Student: What are the two sequences?

Tutor: The target, a DUF1330 domain-containing protein from Pseudovibrio: MTQEEENTAVYAIVQLSIHDVDRYFNDYSAHLGSISARHGVERIAVSQHPDVIEGTYQKENTLILKFASRAVFDAWYNDPEYQPYKKIRHSVTDPNASTIVVLPAFQG

The starting nanobody: QVQLQESGGGLVQAGGSLRLSCAASGNSRDLYLMGWYRQAPGKEREFVAAISREGNTYYADSVKGRFTISRDNAKNTVYLQMNSLKPEDTAVYYCASAFNLYWGQGTQVTVSS

Modelled complex:
Amino acid sequence: MTQEEENTAVYAIVQLSIHDVDRYFNDYSAHLGSISARHGVERIAVSQHPDVIEGTYQKENTLILKFASRAVFDAWYNDPEYQPYKKIRHSVTDPNASTIVVLPAFQG
Amino acid sequence: QVQLQESGGGLVQAGGSLRLSCAASGNSRDLYLMGWYRQAPGKEREFVAAISREGNTYYADSVKGRFTISRDNAKNTVYLQMNSLKPEDTAVYYCASAFNLYWGQGTQVTVSS
């Protein structure tokens, strides 16, 4: 059933190493509530210091975000209103310690 | 939806202290990260402090060491303890949640010299 896969939720696992707190909150975070809400972004799990049980992992801001589909993630990530803020996020986070990866919901 | 109600503002002399409260209700995911912003006349709104449900805090450089943010998760209430107040701290202080989707109506803080 390709339609079920096309409508399958996706999860973004986001890790951010923030190095400029004032700019992150003033210039980025302060402006994103409505953009995220418009796309129905759900925050499934959030931790500023995830507990590392096994292996090597940078203990940095980690979020799991749920999107209704891959198309919805793409619409959010490529939203023209978001692009200037995405640039700000890149400038206030370390690109060598920050990632976004997208997984489809497990179908079982 | 989220409802946010600030209280505790007022007039205080420089060097004094005030404690702001923000009572919140709504979906728990929308209350994970809560914070304070302020806006002085003729200026843009600026970040003051934020606190996560885990208790991790962030502060603007201009208030570090003078302001302390805390929260009581059982009451869904966030506090801002403001010490060593300066006239430049004069502003309307706003509580925000849901990564700044929801905002309170604001409480006035006036610091006289």

Student: Where do they meet?

Tutor: The target offers a helical stretch including F25, S29, A30 and G33, a strand from R43 to S47, and a loop carrying Q48 and H49. The nanobody uses all three CDRs and part of its framework. Numbering is sequential along each chain, without an antibody scheme. Every structure and binding effect here is computed, and none of these binders has been made or tested.

Student: Binder N100, in CDR3, hydrogen-bonds to the backbone of target S29 and rests on A30. What does N100→G do?

Tutor: It is predicted to improve binding, and this mutant becomes the current lead. Glycine only grazes those residues, but binder F99 gains contact with target S29. Removing the side chain may let CDR3 settle against the helix.

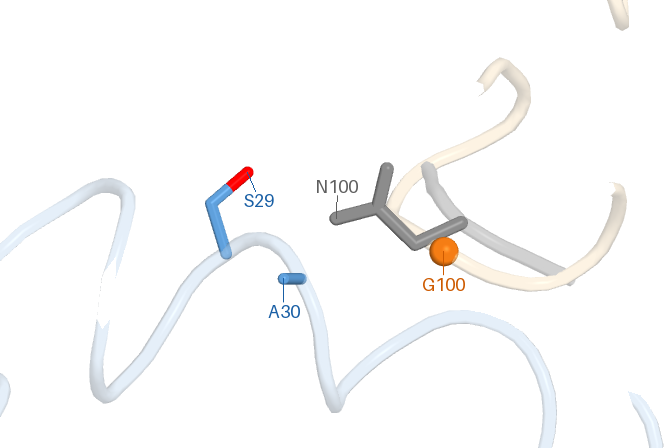
N100→G beside target S29 and A30, with the old side chain gray, the new residue orange and the target's residues blue. In every panel, a dashed line is a polar contact in that particular model; a bond that most other predictions lack is treated as absent in the text.

Student: In that lead, binder R29 in CDR1 only brushes target E42 and R43, while L101 in CDR3 lies against G33, S34 and A37. What about R29→D with L101→M?

Tutor: The pair is predicted to impair binding severely. No reliable binding mode emerges, so contacts cannot tell us which substitution is responsible.

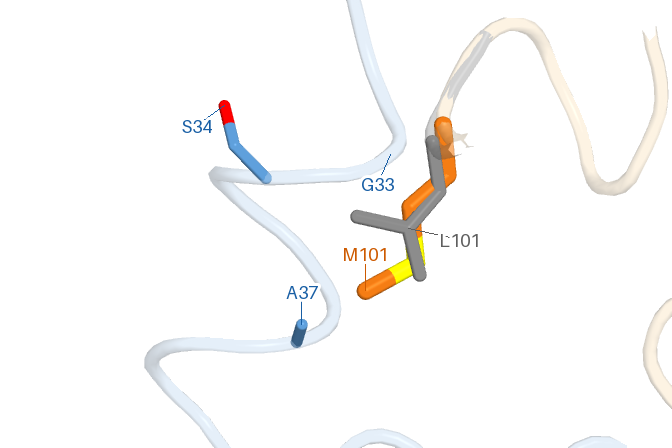
L101→M beside target G33, S34 and A37.

Student: Binder E54, in CDR2, hydrogen-bonds to target S47. How does E54→H fare?

Tutor: It is predicted to destabilize the complex greatly, leaving the nanobody's position uncertain. A bulky, largely neutral ring may be a poor stand-in for a carboxylate at the end of this strand.

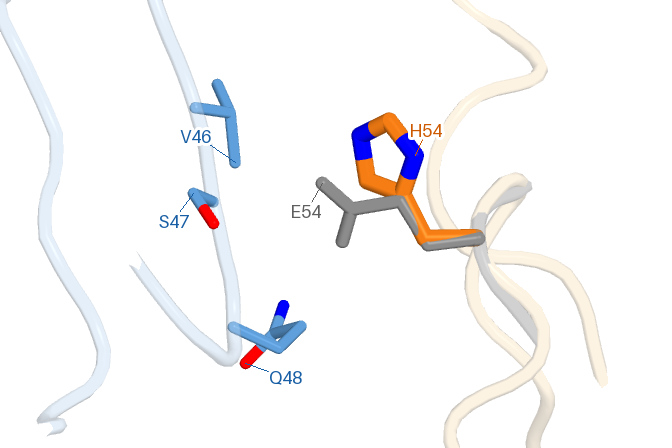
E54→H near target V46, S47 and Q48, with the mutant overlaid on the earlier pose.

Student: Suppose E54→D shortens that partner of target S47, while R29→L replaces the arginine skimming target E42 and R43?

Tutor: Together they are predicted to impair binding sharply, with no dependable placement. Aspartate may fall short of S47 in this lead, but the leucine could equally be responsible.

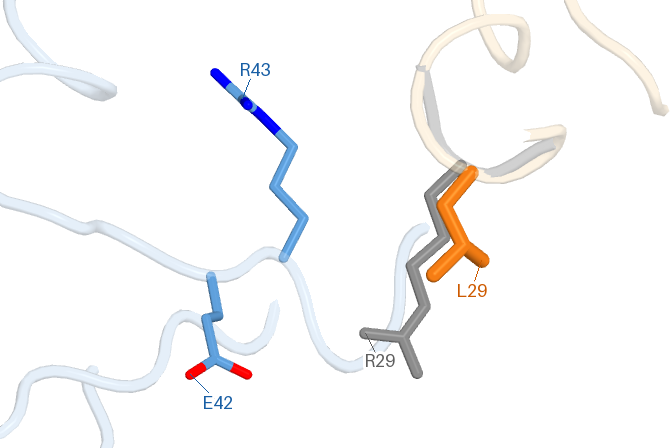
R29→L near target E42 and R43, with the mutant overlaid on the earlier pose.

Student: And E54→D with A98→V, where the CDR3 alanine lightly touches target G33?

Tutor: This mutant is predicted to destabilize the complex substantially. The nanobody shifts: V98 meets target F25, D54 has no lasting partner, and F99 loses target S29 and L32. The branched valine might displace CDR3, though its effect isn't isolated.

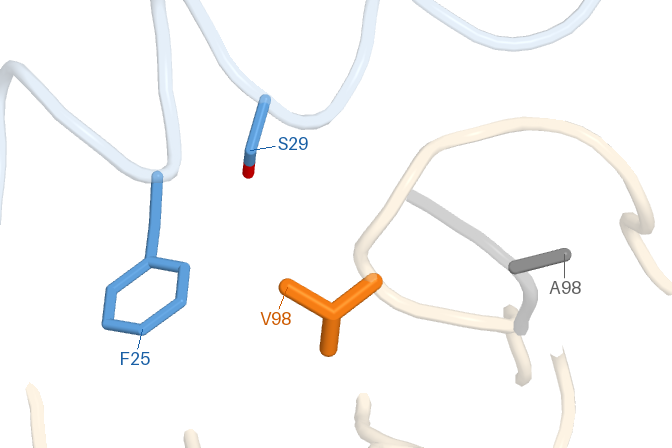
A98→V near target F25 and S29, with the old binder overlaid on the new pose.

Student: What about R29→L alone, given how little the arginine touches target E42 and R43?

Tutor: Even alone it is predicted to impair binding severely, and the placement becomes unreliable. This lead evidently depends on the arginine in a way its slight contacts don't explain.

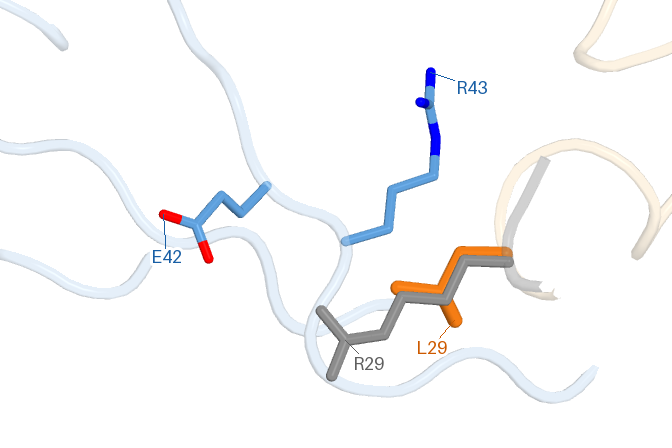
R29→L on its own near target E42 and R43, overlaid on the earlier pose.

Student: Binder Y32, in CDR1, sits against target V46 and Q48, and G100 grazes S29 and A30. What happens with Y32→F and G100→P?

Tutor: They are predicted to destabilize the complex greatly, with no clear binding mode. One removes a hydroxyl and the other stiffens a flexible backbone, and either could matter.

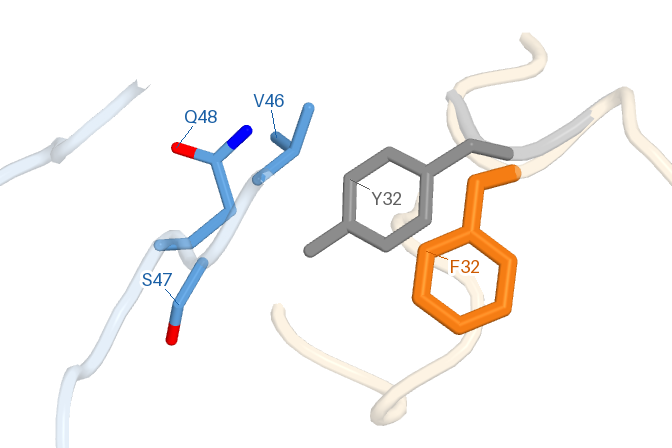
Y32→F near target V46, S47 and Q48, overlaid on the earlier pose.

Student: What if R29→E and Y32→R change both the arginine near target E42 and R43 and the ring on V46 and Q48?

Tutor: That is predicted to impair binding heavily, again without a trustworthy arrangement. Glutamate near target E42 and arginine near target R43 could each meet repulsion, but that is conjecture.

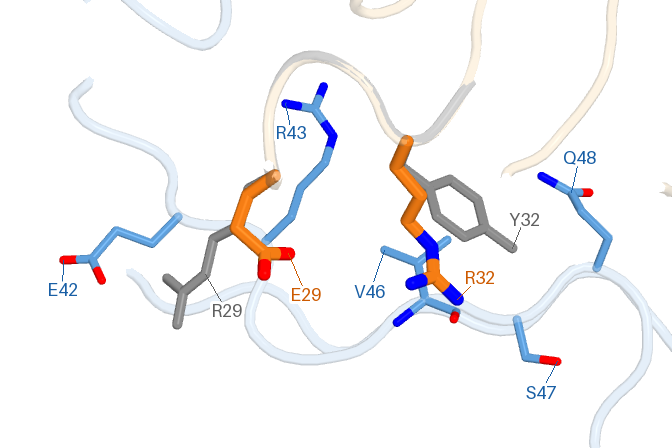
Y32→R and R29→E near target E42, R43, V46, S47 and Q48, overlaid on the earlier pose.

Student: Binder Y58, in CDR2, covers target V21, F25 and Q48 and hydrogen-bonds to N61. Binder F99 touches target S29, L32 and R43, with backbone bonds to L32 and G33. How about Y58→F with F99→V?

Tutor: The combination is predicted to destabilize the complex severely, and no convincing placement remains. The missing hydroxyl may matter, or branched valine may disturb the backbone pairing.

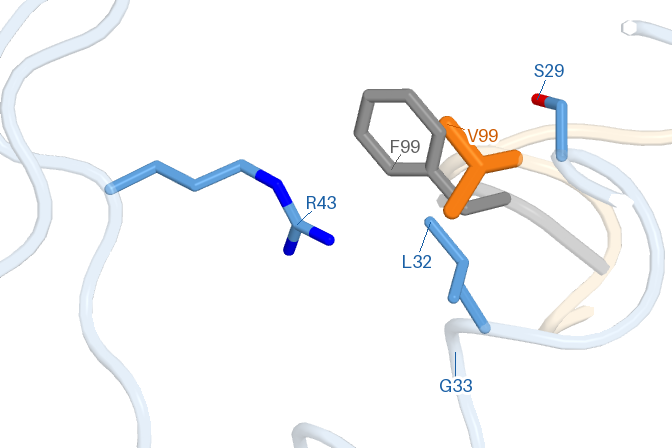
F99→V near target S29, L32, G33 and R43, overlaid on the earlier pose.

Student: And Y58→K with F99→Y, at those same positions over target F25 and beside the helix?

Tutor: These are predicted to impair binding greatly, leaving the binding mode unresolved. Lysine lacks a flat face for target V21 and F25, while tyrosine adds a hydroxyl that needs room. Their effects can't be separated.

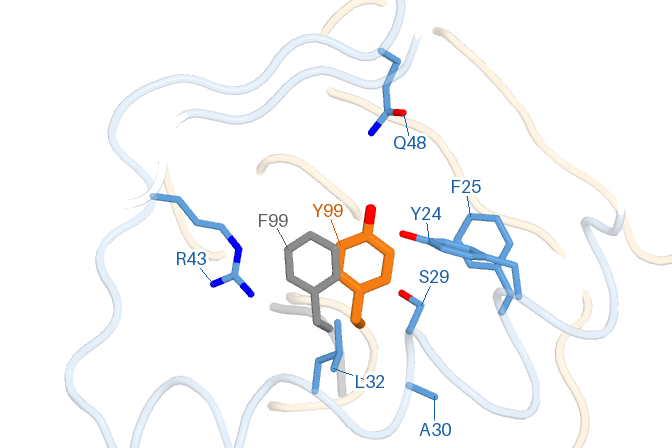
F99→Y near target F25, S29, A30, L32 and R43, overlaid on the earlier pose.

Student: Binder N56, in CDR2, leans on target Q48. What does N56→P do alongside F99→D, which replaces the ring touching target S29, L32 and R43?

Tutor: The pair is predicted to stabilize the complex, and both substitutions enter the current lead. D99 keeps the backbone bond to target G33 and forms a salt bridge with R43, while P56 still meets Q48. Binder R29 now bonds to the backbone of target R43, Y32 touches R43, and L33 reaches F25. Charge pairing and a stiffer CDR2 may both help.

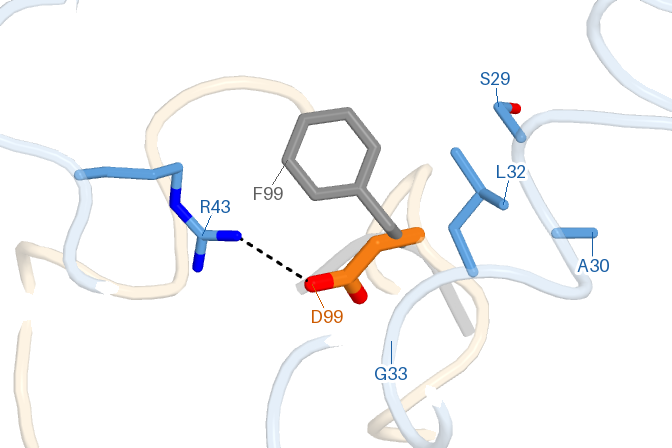
F99→D beside target S29, A30, L32, G33 and R43.

Student: Binder S52, in CDR2, touches and hydrogen-bonds to target Q48. What if S52→F comes with D99→F, restoring the ring in place of the acid paired with target R43?

Tutor: This is predicted to impair binding. F52 touches Q48 without the hydrogen bond, and F99 recovers its earlier helix contacts but cannot form the salt bridge. Binder E54 also loses its backbone bond to target H49. The added bulk apparently doesn't repay the lost polar interactions.

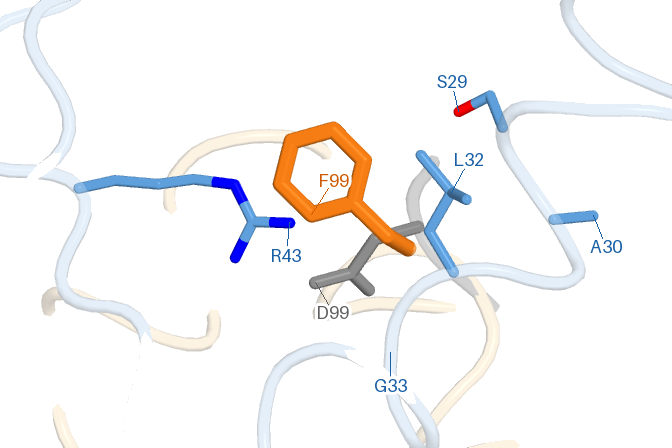
D99→F beside target S29, A30, L32, G33 and R43.

Student: Binder R29 now bonds to the backbone of target R43, and E54 to S47 and the backbone of Q48 and H49. How do R29→L and E54→D fare in this lead?

Tutor: Here they are predicted to improve binding, and the current lead takes both. L29 lies against target R43 and I44, and D54 holds S47 and the Q48 backbone. Binder Y32 leaves R43 and bonds to the V46 backbone, while L33 reaches target Q48 and P56 reaches H49.

Student: Why does the same pair behave differently now?

Tutor: The only differences are binder P56 and D99. Perhaps the salt bridge makes R29 dispensable, or proline positions the shorter acid. A substitution's effect can reverse when its neighbors change.

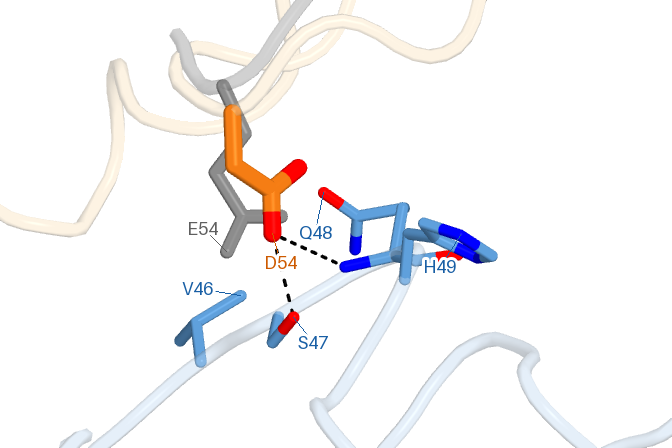
E54→D beside target V46, S47, Q48 and H49.

Student: With Y32 resting on target V46 and bonded to its backbone, and Y58 covering V21, F25 and Q48, what do Y32→I and Y58→R do?

Tutor: They are predicted to destabilize the complex drastically, with no credible placement. Losing both rings plausibly removes broad contact surfaces, and isoleucine cannot supply the side-chain hydrogen bond.

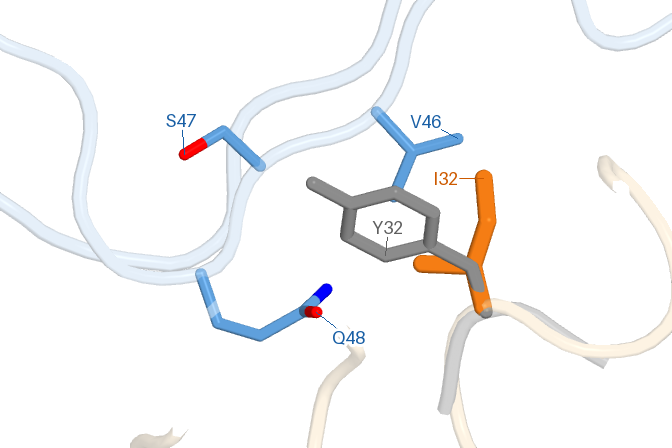
Y32→I near target V46, S47 and Q48, overlaid on the earlier pose.

Student: S52 bonds to target Q48, and P56 touches Q48 and H49. What about S52→H with P56→S?

Tutor: The mutant is predicted to impair binding severely, and its position is uncertain. Histidine may crowd Q48, or serine may loosen the CDR2 turn.

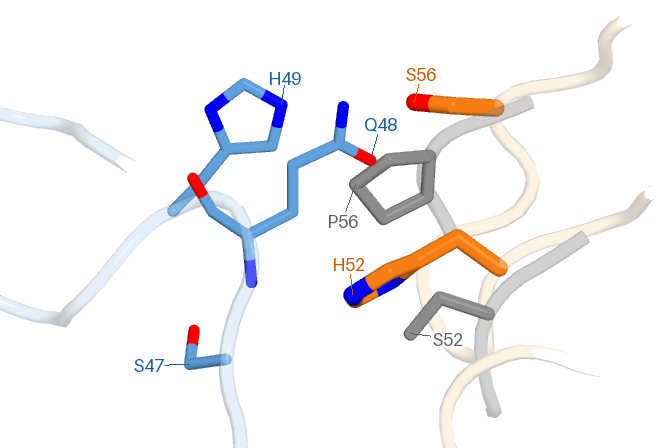
S52→H and P56→S near target S47, Q48 and H49.

Student: And S52→E with Y58→D, putting acids in place of the serine at target Q48 and the ring over V21 and F25?

Tutor: These are predicted to destabilize the complex, despite new hydrogen bonds. E52 bonds to target S47 and the Q48 and H49 backbone, while D58 bonds to H49 and still touches F25. However, position 58 loses target V21 and Q48, binder L29 leaves R43 and I44, and L33 leaves F25. The polar gains seem not to offset the lost packing.

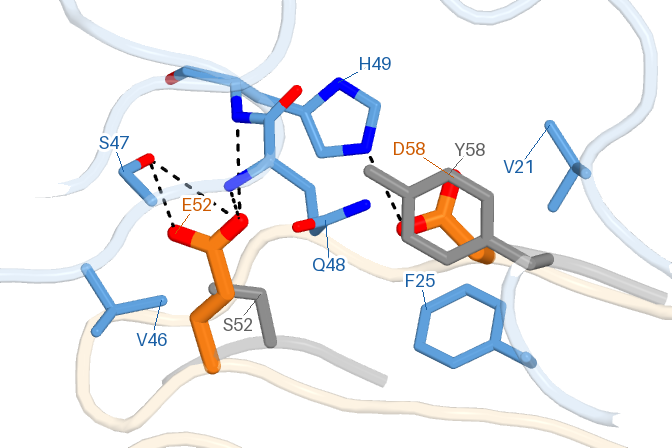
Y58→D and S52→E beside target V21, F25, V46, S47, Q48 and H49.

Student: Binder Y32 holds target V46, and L101 touches G33. What comes of Y32→R with L101→D?

Tutor: They are predicted to impair binding greatly. D101 forms a salt bridge with target R43, but R32 brings a positive charge close to that same arginine. Binder L29 loses target R43 and I44, and S52 its bond to Q48. Repulsion and the missing tyrosine may outweigh the new bridge.

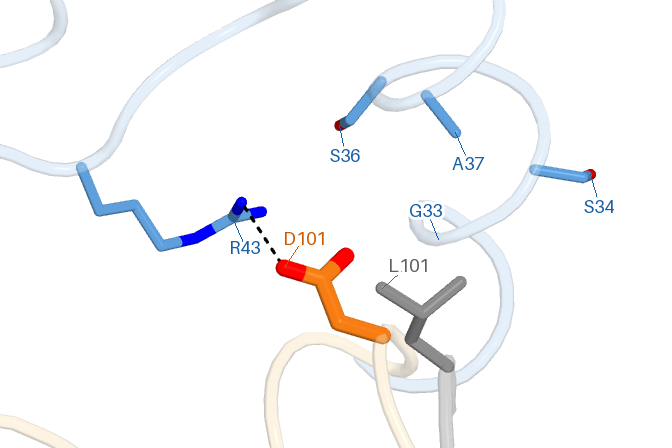
L101→D near target G33, S34, S36, A37 and R43.

Student: D54 touches and bonds to target S47, and also bonds to the Q48 backbone. What does D54→N do?

Tutor: It is predicted to destabilize the complex. N54 keeps only the S47 hydrogen bond, and binder P56 loses target H49. Since the two side chains are similar in size, the carboxylate itself probably matters as an acceptor for the loop's backbone.

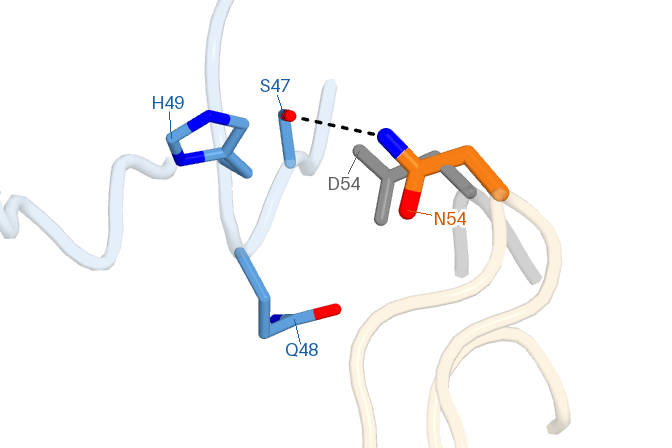
D54→N beside target S47, Q48 and H49.

Student: Which design comes out best overall?

Tutor: The one carrying R29→L, E54→D, N56→P, F99→D and N100→G. It is predicted to bind far better than the starting nanobody, with a confidently modelled interface.

Its sequence: QVQLQESGGGLVQAGGSLRLSCAASGNSLDLYLMGWYRQAPGKEREFVAAISRDGPTYYADSVKGRFTISRDNAKNTVYLQMNSLKPEDTAVYYCASADGLYWGQGTQVTVSS

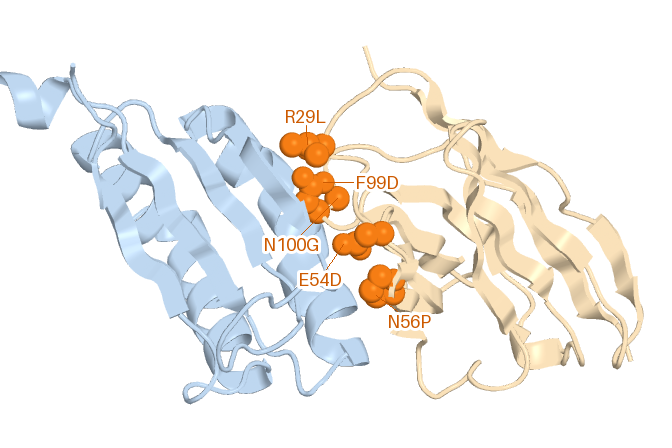
The whole final complex, with the target pale blue, the binder pale orange and the side chains that differ from the start as orange spheres.

Student: So what does this target want from a binder?

Tutor: The predictions favor nonpolar cover for target F25, supplied by binder L33, F47, A50, Y58 and A98. Along the target's helix they favor backbone hydrogen bonds from binder Y37, A98 and D99, with glycine at binder position 100.

Around target R43 they favor acids, with binder D99 and the original D30 both forming salt bridges. Leucine at binder position 29 covers target R43 and I44, but is favored only alongside P56, D99 and D54. Binder Y32 supplies a ring and a hydroxyl for target V46. The target's S47 to H49 stretch suits a compact CDR2, with serine at 52, a carboxylate at 54 and proline at 56.

The predictions argue against histidine or asparagine at binder position 54. They also disfavor bulk at 52, arginine at 32, and replacing either Y32 or Y58, though that evidence comes only from paired substitutions. Above all, they favor polar bonds that leave the surrounding packing intact.